Engineer: I have a nanobody and a bacterial target, the Transcription regulator TrmB N-terminal domain-containing protein. Numbering runs sequentially along each chain.

Target sequence: MNNDHAKPSMNQEIFKLGFGVETISVYLLCCGLTDQGAVISTKNLLGVWNGKPEALYEGIKILEERNILLKIISDLEDKSVYKLTDIKSWKP
Starting nanobody sequence: QVQLQESGGGLVQAGGSLRLSCAVSGITISTYTLYWYRQAPGKQRELVAIIGNGFPPIYADSAKGRFTISRDNTKNTVYLQMDNLKPEDTAVYYCNAFRGLTDYWGQGTQVTVSS

Computed backbone of the complex, before any changes:
């Protein structure tokens, strides 16, 4: 049993930003990865994504533009790494 | 109370090696993503390496082939093995544990690589 005080990542404000279902799904997958101590990477997201890759990439881009995802490592291919951010940094 | 304590820094000649340790108390590192960052004087802090659950470690281009991140969950400690050190590696090195929206930072350890 984990007794530490890690803050859950999901914030219900995501549903108020006018995003489509695929972008919200990308956000929720990111929450799932980071809440388990897994790296949020394009590779890891592709491994769990069940839609078209283009929709995943577009969702990541939208979340990044709104400062919901912060890119940490940029690779020449589809192997970028991200962190989720606190609601205070989001662009409404 | 969560503490991350880096150690193992110091002065080393170019081409040498150092092993940094980050001892963690107050959380169980096995459920966190663990990072090493570094910050040289007058520069922004930059990522060096990442180790997370379920996937291989990830390295910044500057570290690939020379640095190795690892962890020992029984000792609740994360490591950075640094080989073939260069003067450009001179920086304060910080460990960071991140899960969800929660992160914890160490105080840093100085690494100085002389030419």
């Amino acid at each position: 049993m984990n007794n530490d005080h890690a803050k859950p990542s999901m914030n219900q404000e995501i549903f108020k930003l006018g995003f489509g279902v695929e972008t919200i799904s990308v956000y929720l997958l990111c929450c799932g990865l980071t809440d388990q101590g897994a790296v949020i990477s394009t590779k890891n997201l592709l491994g769990v994504w069940n839609g078209k890759p283009e929709a995943l990439y577009e969702g990541i881009k939208i979340l990044e533009e709104r400062n919901i995802l912060l890119k940490i490592i940029s690779d020449l291919e589809d192997k970028s790494v991200y962190k989720l951010t606190d609601i205070k940094s989001w662009k409404p | 109370q969560v503490q991350l304590q880096e150690s193992g820094g110091g002065l080393v000649q170019a081409g040498g090696s150092l092993r940094l340790s980050c001892a963690v108390s107050g959380i169980t590192i096995s459920t966190y993503t663990l990072y090493w960052y570094r910050q040289a004087p007058g520069k922004q802090r930059e990522l060096v390496a990442i180790i997370g659950n379920g996937f291989p470690p990830i390295y910044a281009d500057s570290a690939k082939g020379r640095f190795t991140i690892s962890r020992d969950n029984t000792k609740n400690t994360v490591y950075l093995q640094m080989d073939n050190l260069k003067p450009e590696d001179t920086a304060v090195y910080y460990c960071n544990a991140f899960r969800g929206l929660t992160d914890y930072w160490g105080q840093g350890t100085q690494v100085t690589v002389s030419s």

Where does the nanobody sit?

Analyst: In the model, it covers the target's N-terminal segment around Asp4 to Ser9, the stretch from Thr34 to Val39, and the strand residues Lys83 and Leu84. The binder's CDR1 lies near Asp4 and Gly37, CDR2 near Gln36, Gly37, Asn44 and Val81, and CDR3 near Asp4, Lys7 and Lys83. These structures and every outcome below are computed scores from a structure prediction model; no experiment has confirmed them.

Engineer: Start with Y59W/N96D/D103Y, one edit in CDR2 and two in CDR3. What happens?

Analyst: This variant is expected to be a weaker binder, so the parent sequence stays. Asn96 loses its hydrogen bond to the target's Lys83, and Asp96 makes no steady contact in its place. Tyr103 and Trp59 find nothing steady either. Replacing Asp103 also removes a negative charge near Lys83, which may contribute.

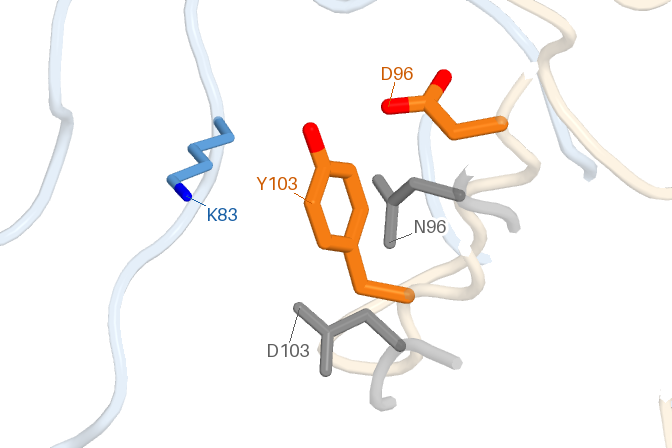
Binder edits N96D and D103Y near the target's Lys83, with old side chains gray, new ones orange and target residues blue. Each close-up shows one of several predicted models, with close polar atoms joined by dashes; the description keeps to bonds found in a majority of the models.

Engineer: And T31L/Y35F/L101P, with two edits in CDR1 and one in CDR3?

Analyst: The prediction favors it: a stronger binder is expected, and it becomes the parent sequence. Leu31 now rests on Asp4, and Phe35 keeps Tyr35's contact with Lys83. Pro101 gives up the backbone pairing with Lys7 and the contacts with Ser9 and Leu84, but keeps Thr85 and Asp86. Elsewhere, the binder's Thr33 reaches Val39 and Tyr37 reaches Ile72. The added nonpolar contact may outweigh the losses, though the three edits can't be separated.

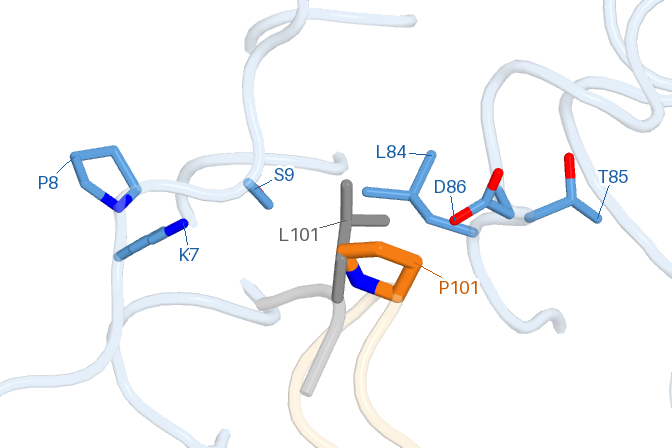
Binder edit L101P beside the target's Lys7, Ser9, Leu84, Thr85 and Asp86.

Engineer: Now Y32R/G52L/P101E, one edit in each CDR.

Analyst: A weaker binder is expected, and the edits are dropped. Arg32 does form a salt bridge with Asp4, and Leu52 touches Val39. But Glu101 trades Thr85 and Asp86 for Asn11, and the whole binder shifts. Glutamate and Asp86 carry the same charge, which may help explain the move.

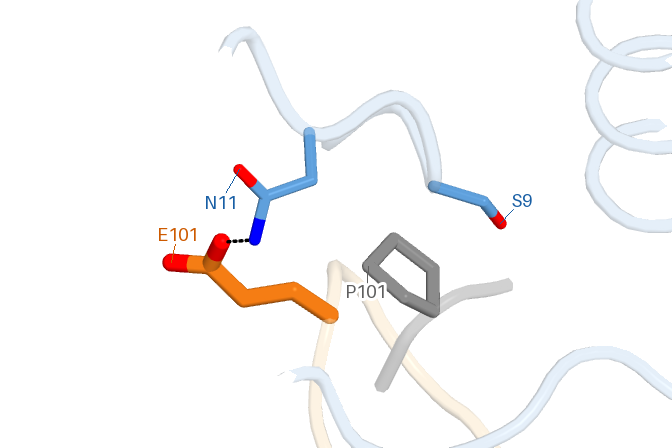
Binder edit P101E near the target's Ser9 and Asn11, with the old binder laid onto the new pose.

Engineer: What about T33W/I50Y/Y59H, in CDR1 and CDR2?

Analyst: It is expected to be a much weaker binder, and the model gives no reliable placement, so new contacts can't be read. In the parent sequence, Thr33 hydrogen-bonds to the backbone of Gly37 and Ala38, and Ile50 rests on Val81. Tryptophan is probably too bulky for position 33.

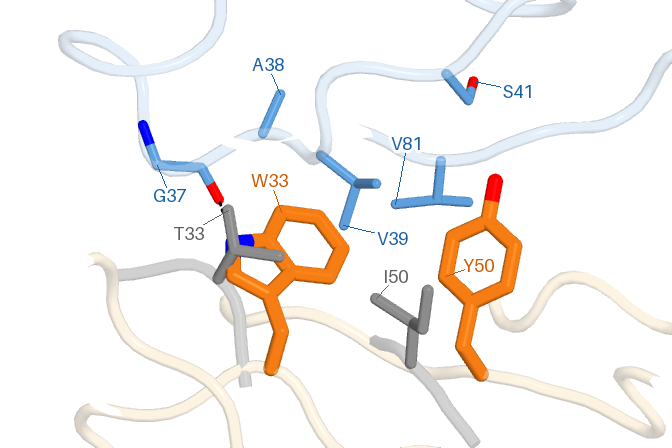
Binder edits T33W and I50Y near the target's Gly37, Ala38, Val39, Ser41 and Val81.

Engineer: I27L/G52L/D103N touches all three CDRs. Does it hold up?

Analyst: No; a far weaker binder is expected, again without a trustworthy pose. Ile27 and Gly52 have only marginal contacts to lose. Asp103 has a salt bridge with Lys83, and asparagine, being neutral, cannot replace it. That is the likeliest cost, though not an isolated one.

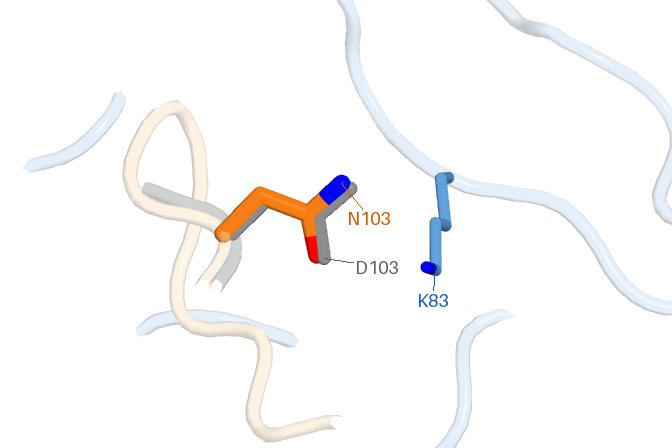
Binder edit D103N near the target's Lys83, with the variant laid onto the earlier design's pose.

Engineer: Then T33S/F98E/P101L, which returns position 101 to its starting residue.

Analyst: This one is expected to be a stronger binder and becomes the parent sequence. Ser33 keeps the hydrogen bonds to Gly37 and Ala38 and adds backbone pairing with Gly37. Leu101 recovers the pairing with Lys7 and the contacts with Ser9 and Leu84. Glu98 still touches Lys83 but leaves Leu84. Regained nonpolar contact at Leu101 may help, but the edits arrive together and the pose shifts.

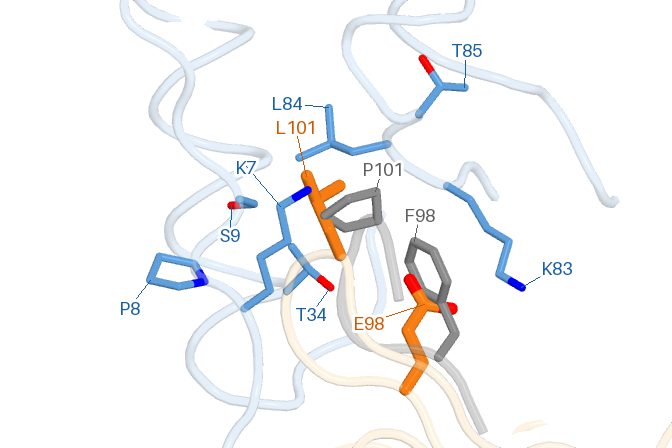
Binder edits P101L and F98E among the target's Lys7, Ser9, Lys83, Leu84 and Thr85.

Engineer: Consider I50F/N96P/R99V, one edit in CDR2 and two in CDR3.

Analyst: A much weaker binder is expected, with no dependable pose. Ile50 had rested on Val39 and Val81, while Arg99 touched Ala6 and Asp35 and hydrogen-bonded to Asp35's backbone. Valine has no polar group to make that bond, a plausible part of the loss.

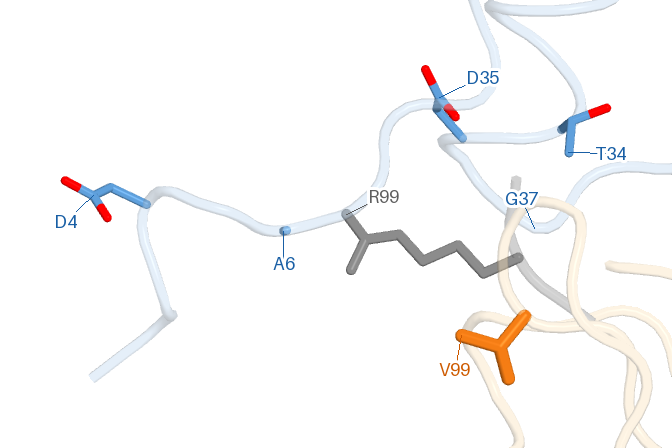
Binder edit R99V near the target's Asp4, Ala6, Thr34, Asp35 and Gly37.

Engineer: Y32T/S33F/F55Y puts two edits in CDR1 and one in CDR2. What does it do?

Analyst: The outlook is a far weaker binder. Thr32 drops Tyr32's hydrogen bond to Asp4. Phe33 gains Val39 and Ile72 but loses the bonds to Gly37 and Ala38. Tyr55 swaps Leu33, Ala38 and Asn44 for Val39, Ser41 and Lys43, and Ile50 loses both its valines. The bulk of Phe33 may be what displaces the binder.

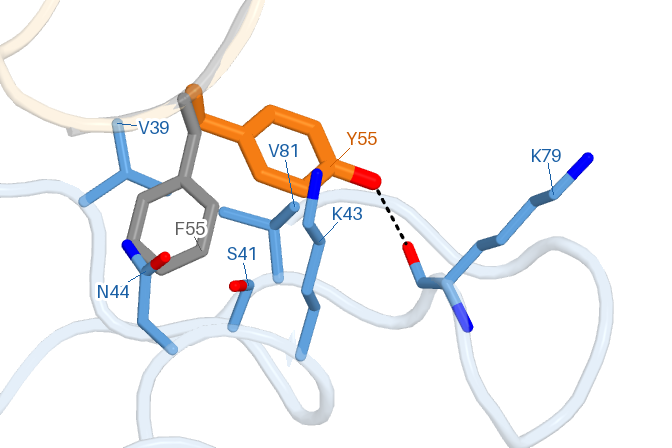
Binder edit F55Y near the target's Val39, Ser41, Lys43 and Asn44, with the old binder laid onto the new pose.

Engineer: Y32D/F35Y/I58L, in CDR1 and CDR2?

Analyst: Also expected to be a much weaker binder, with no pose to rely on. Tyr32 had hydrogen-bonded to Asp4, and Ile58 had rested on Val81. Aspartate at position 32 would set a negative charge near another one, Asp4, a reasonable suspect.

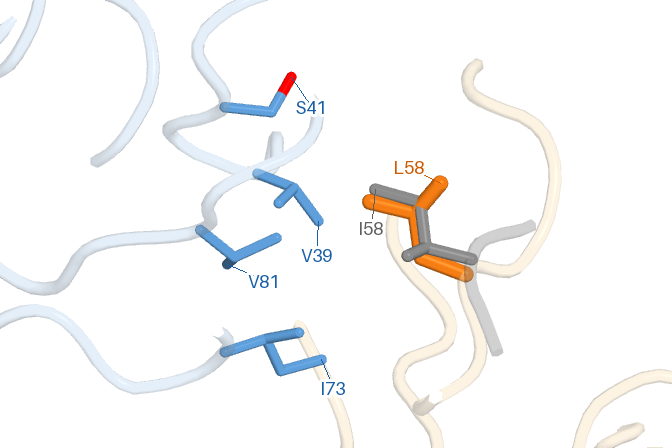
Binder edit I58L near the target's Val39, Ser41, Ile73 and Val81.

Engineer: Next, Y32A/N53S/E98F, one edit per CDR, with position 98 going back to phenylalanine.

Analyst: A stronger binder is expected, and these edits carry forward. Ala32 gives up the hydrogen bond to Asp4, but Thr28's backbone now makes one there. Ser53 keeps Asn53's hydrogen bond to Gln36's backbone and the backbone pairing with Gly37. Phe98 stays on Lys83, and Phe35 returns to it. Arg99 loses Asp35. The contacts are mixed, so they don't show which edit helps.

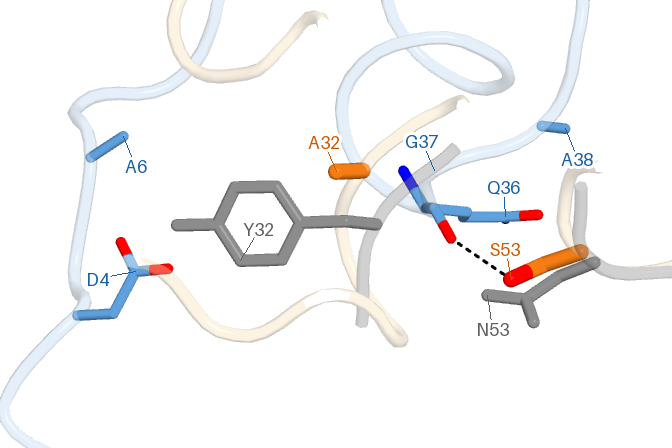
Binder edits N53S and Y32A near the target's Asp4, Gln36, Gly37 and Ala38.

Engineer: How does S33P/I50L/Y59R fare, in CDR1 and CDR2?

Analyst: It is expected to be a far weaker binder. Pro33 touches Gly37, but Leu50 keeps Val39 and loses Val81. Phe55, itself unedited, loses Leu33 and Ala38. Proline's rigidity may disturb CDR1, though the model doesn't isolate it.

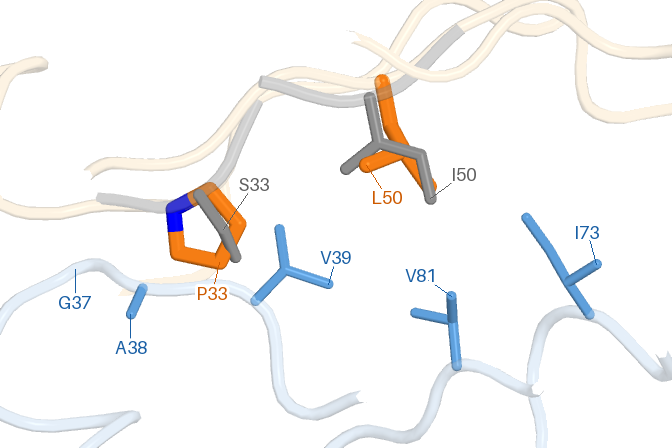
Binder edits I50L and S33P near the target's Gly37, Ala38, Val39 and Val81.

Engineer: And L31F/S33Y/D103R, two edits in CDR1 and one in CDR3?

Analyst: Much weaker binding is expected, in a different pose. Phe31 makes no steady contact, Tyr33 lands on Leu28, and Arg103 hydrogen-bonds to Val48's backbone. Arginine reverses the charge that Asp103 offers Lys83, so the original salt bridge is impossible, a likely reason for the move.

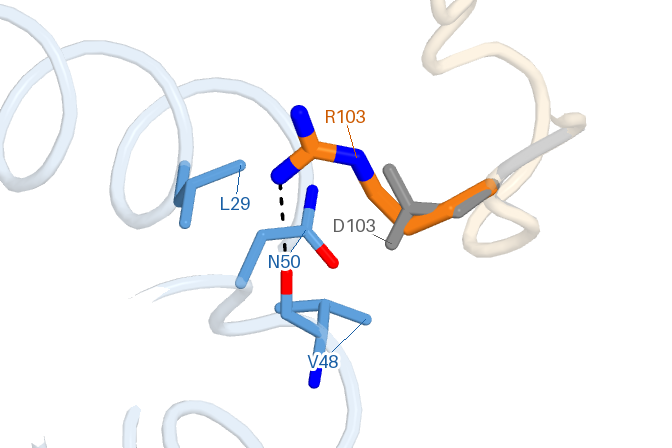
Binder edit D103R near the target's Leu29, Val48 and Asn50, with the old binder laid onto the new pose.

Engineer: I27V/G52A/S53P changes one CDR1 residue and two in CDR2.

Analyst: Here too, a far weaker binder is expected. Val27 behaves like Ile27, and Ala52 even gains Ala38 and Val39. Pro53 touches Gly37 but loses the hydrogen bond to Gln36 and the backbone pairing with Gly37. Proline lacks a backbone N-H and serine's hydroxyl, which probably matters.

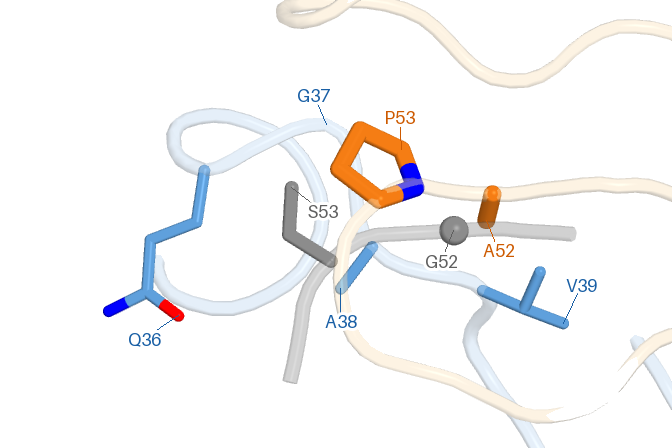
Binder edits S53P and G52A near the target's Gln36, Gly37, Ala38 and Val39.

Engineer: What of L31T/F35Y/F98Y, in CDR1 and CDR3?

Analyst: A weaker binder is expected, though not drastically so. Thr31 matches Leu31's marginal contacts. Tyr35 keeps Lys83 but loses Ile72. Tyr98 actually gains Thr34 and a hydrogen bond to Leu84's backbone. The contacts don't clearly explain the drop.

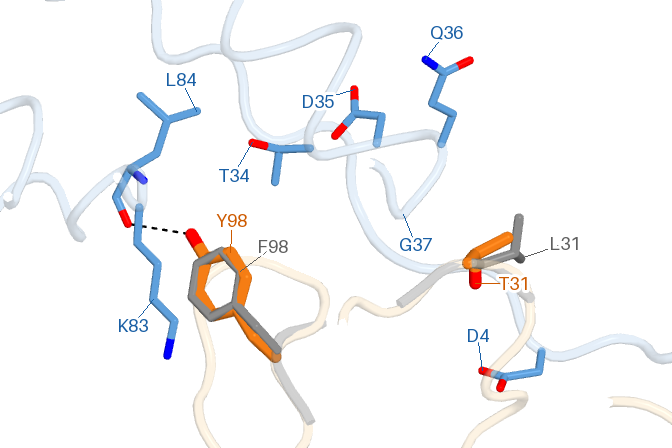
Binder edits F98Y and L31T near the target's Thr34, Asp35, Gln36, Gly37, Lys83 and Leu84.

Engineer: Y59W/F98W/R99N, one edit in CDR2 and two in CDR3?

Analyst: It is expected to be a much weaker binder, and the pose can't be trusted. In the parent sequence, Arg99 makes a salt bridge with Asp4 and rests on Ala6. Neutral asparagine can't keep that salt bridge, which may account for part of the loss.

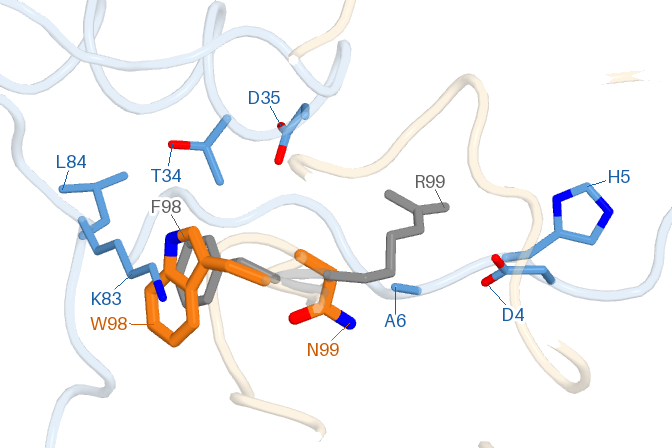
Binder edits F98W and R99N near the target's Asp4, Ala6, Asp35, Lys83 and Leu84, with the variant laid onto the earlier design's pose.

Engineer: Then A32E/R99Y/D103M, one edit in CDR1 and two in CDR3.

Analyst: This variant is expected to be a weaker binder, and it sits differently on the target. Glu32 and Tyr99 make no steady contact, while Met103 rests on Leu28. The salt bridges to Asp4 and Lys83 both vanish with the charged side chains, a likely cause.

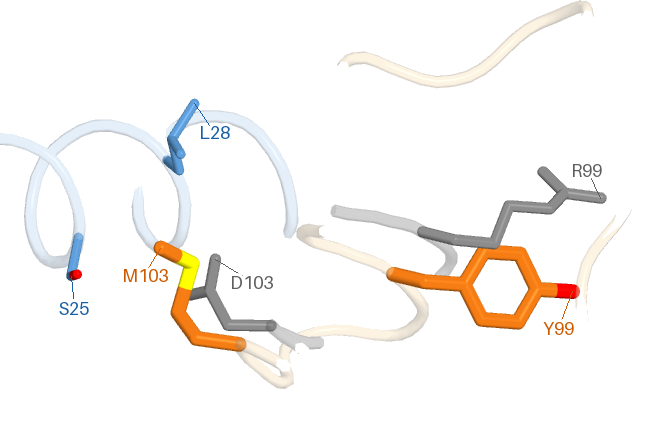
Binder edits D103M and R99Y near the target's Ser25 and Leu28, with the old binder laid onto the new pose.

Engineer: And T28M/S33T/I51T, in CDR1 and CDR2?

Analyst: It is expected to bind about as well as the parent sequence, which is kept. Met28 preserves the contacts with Asp4, including the backbone hydrogen bond. Thr33 hydrogen-bonds to Ala38's backbone and touches Val39. Thr51 changes little. Similar size and polarity at position 33 may explain the tolerance.

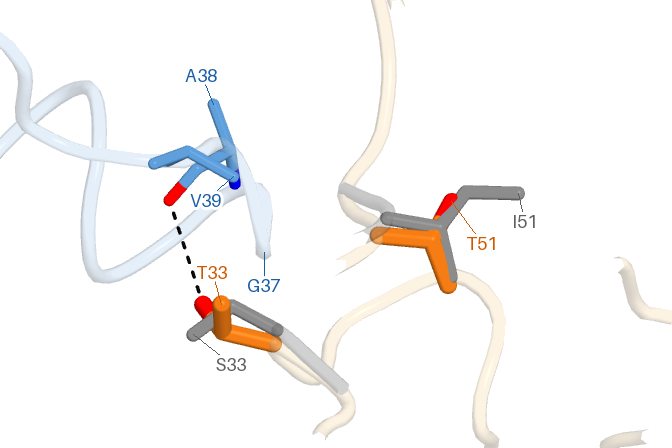
Binder edits S33T and I51T near the target's Gly37, Ala38 and Val39.

Engineer: Which design comes out on top overall?

Analyst: The parent sequence set by Y32A/N53S/E98F. Against the starting nanobody it carries T31L, Y32A, T33S, Y35F and N53S, and it is expected to be a far stronger binder.

Best design: QVQLQESGGGLVQAGGSLRLSCAVSGITISLASLFWYRQAPGKQRELVAIIGSGFPPIYADSAKGRFTISRDNTKNTVYLQMDNLKPEDTAVYYCNAFRGLTDYWGQGTQVTVSS

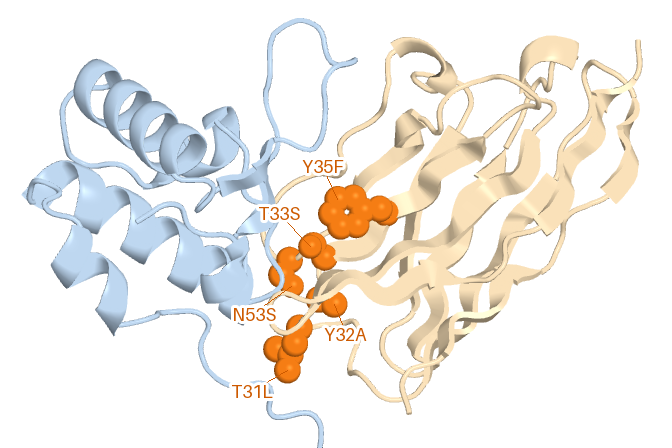
The whole final complex, target pale blue and binder pale orange, with side chains that differ from the start as orange spheres.

Engineer: So what does this target want from a binder?

Analyst: The predictions favor opposite charges at two points: Arg99 facing Asp4, and Asp103 facing Lys83. Every replacement tried at either position falls in a weaker variant, though always alongside other edits.

Position 33 favors a small hydroxyl side chain, serine or threonine, near Gly37 and Ala38; variants with tryptophan, phenylalanine, tyrosine or proline there all fare much worse. Position 53 favors a small polar residue that can bond to Gln36's backbone, and proline looks best avoided.

Nonpolar side chains suit the rest: Phe35 on Ile72 and Lys83, Ile50 on Val39 and Val81, Phe55 on Leu33, Ala38 and Asn44, and Leu101 on Ser9 and Leu84. Glutamate at 101 appears in a weaker variant. Position 98 is less settled, since phenylalanine and glutamate both appear in improved designs. At 32, alanine is in the best design, while aspartate and glutamate, near Asp4, appear only in weaker ones. As edits came in threes, these are leanings to test one at a time.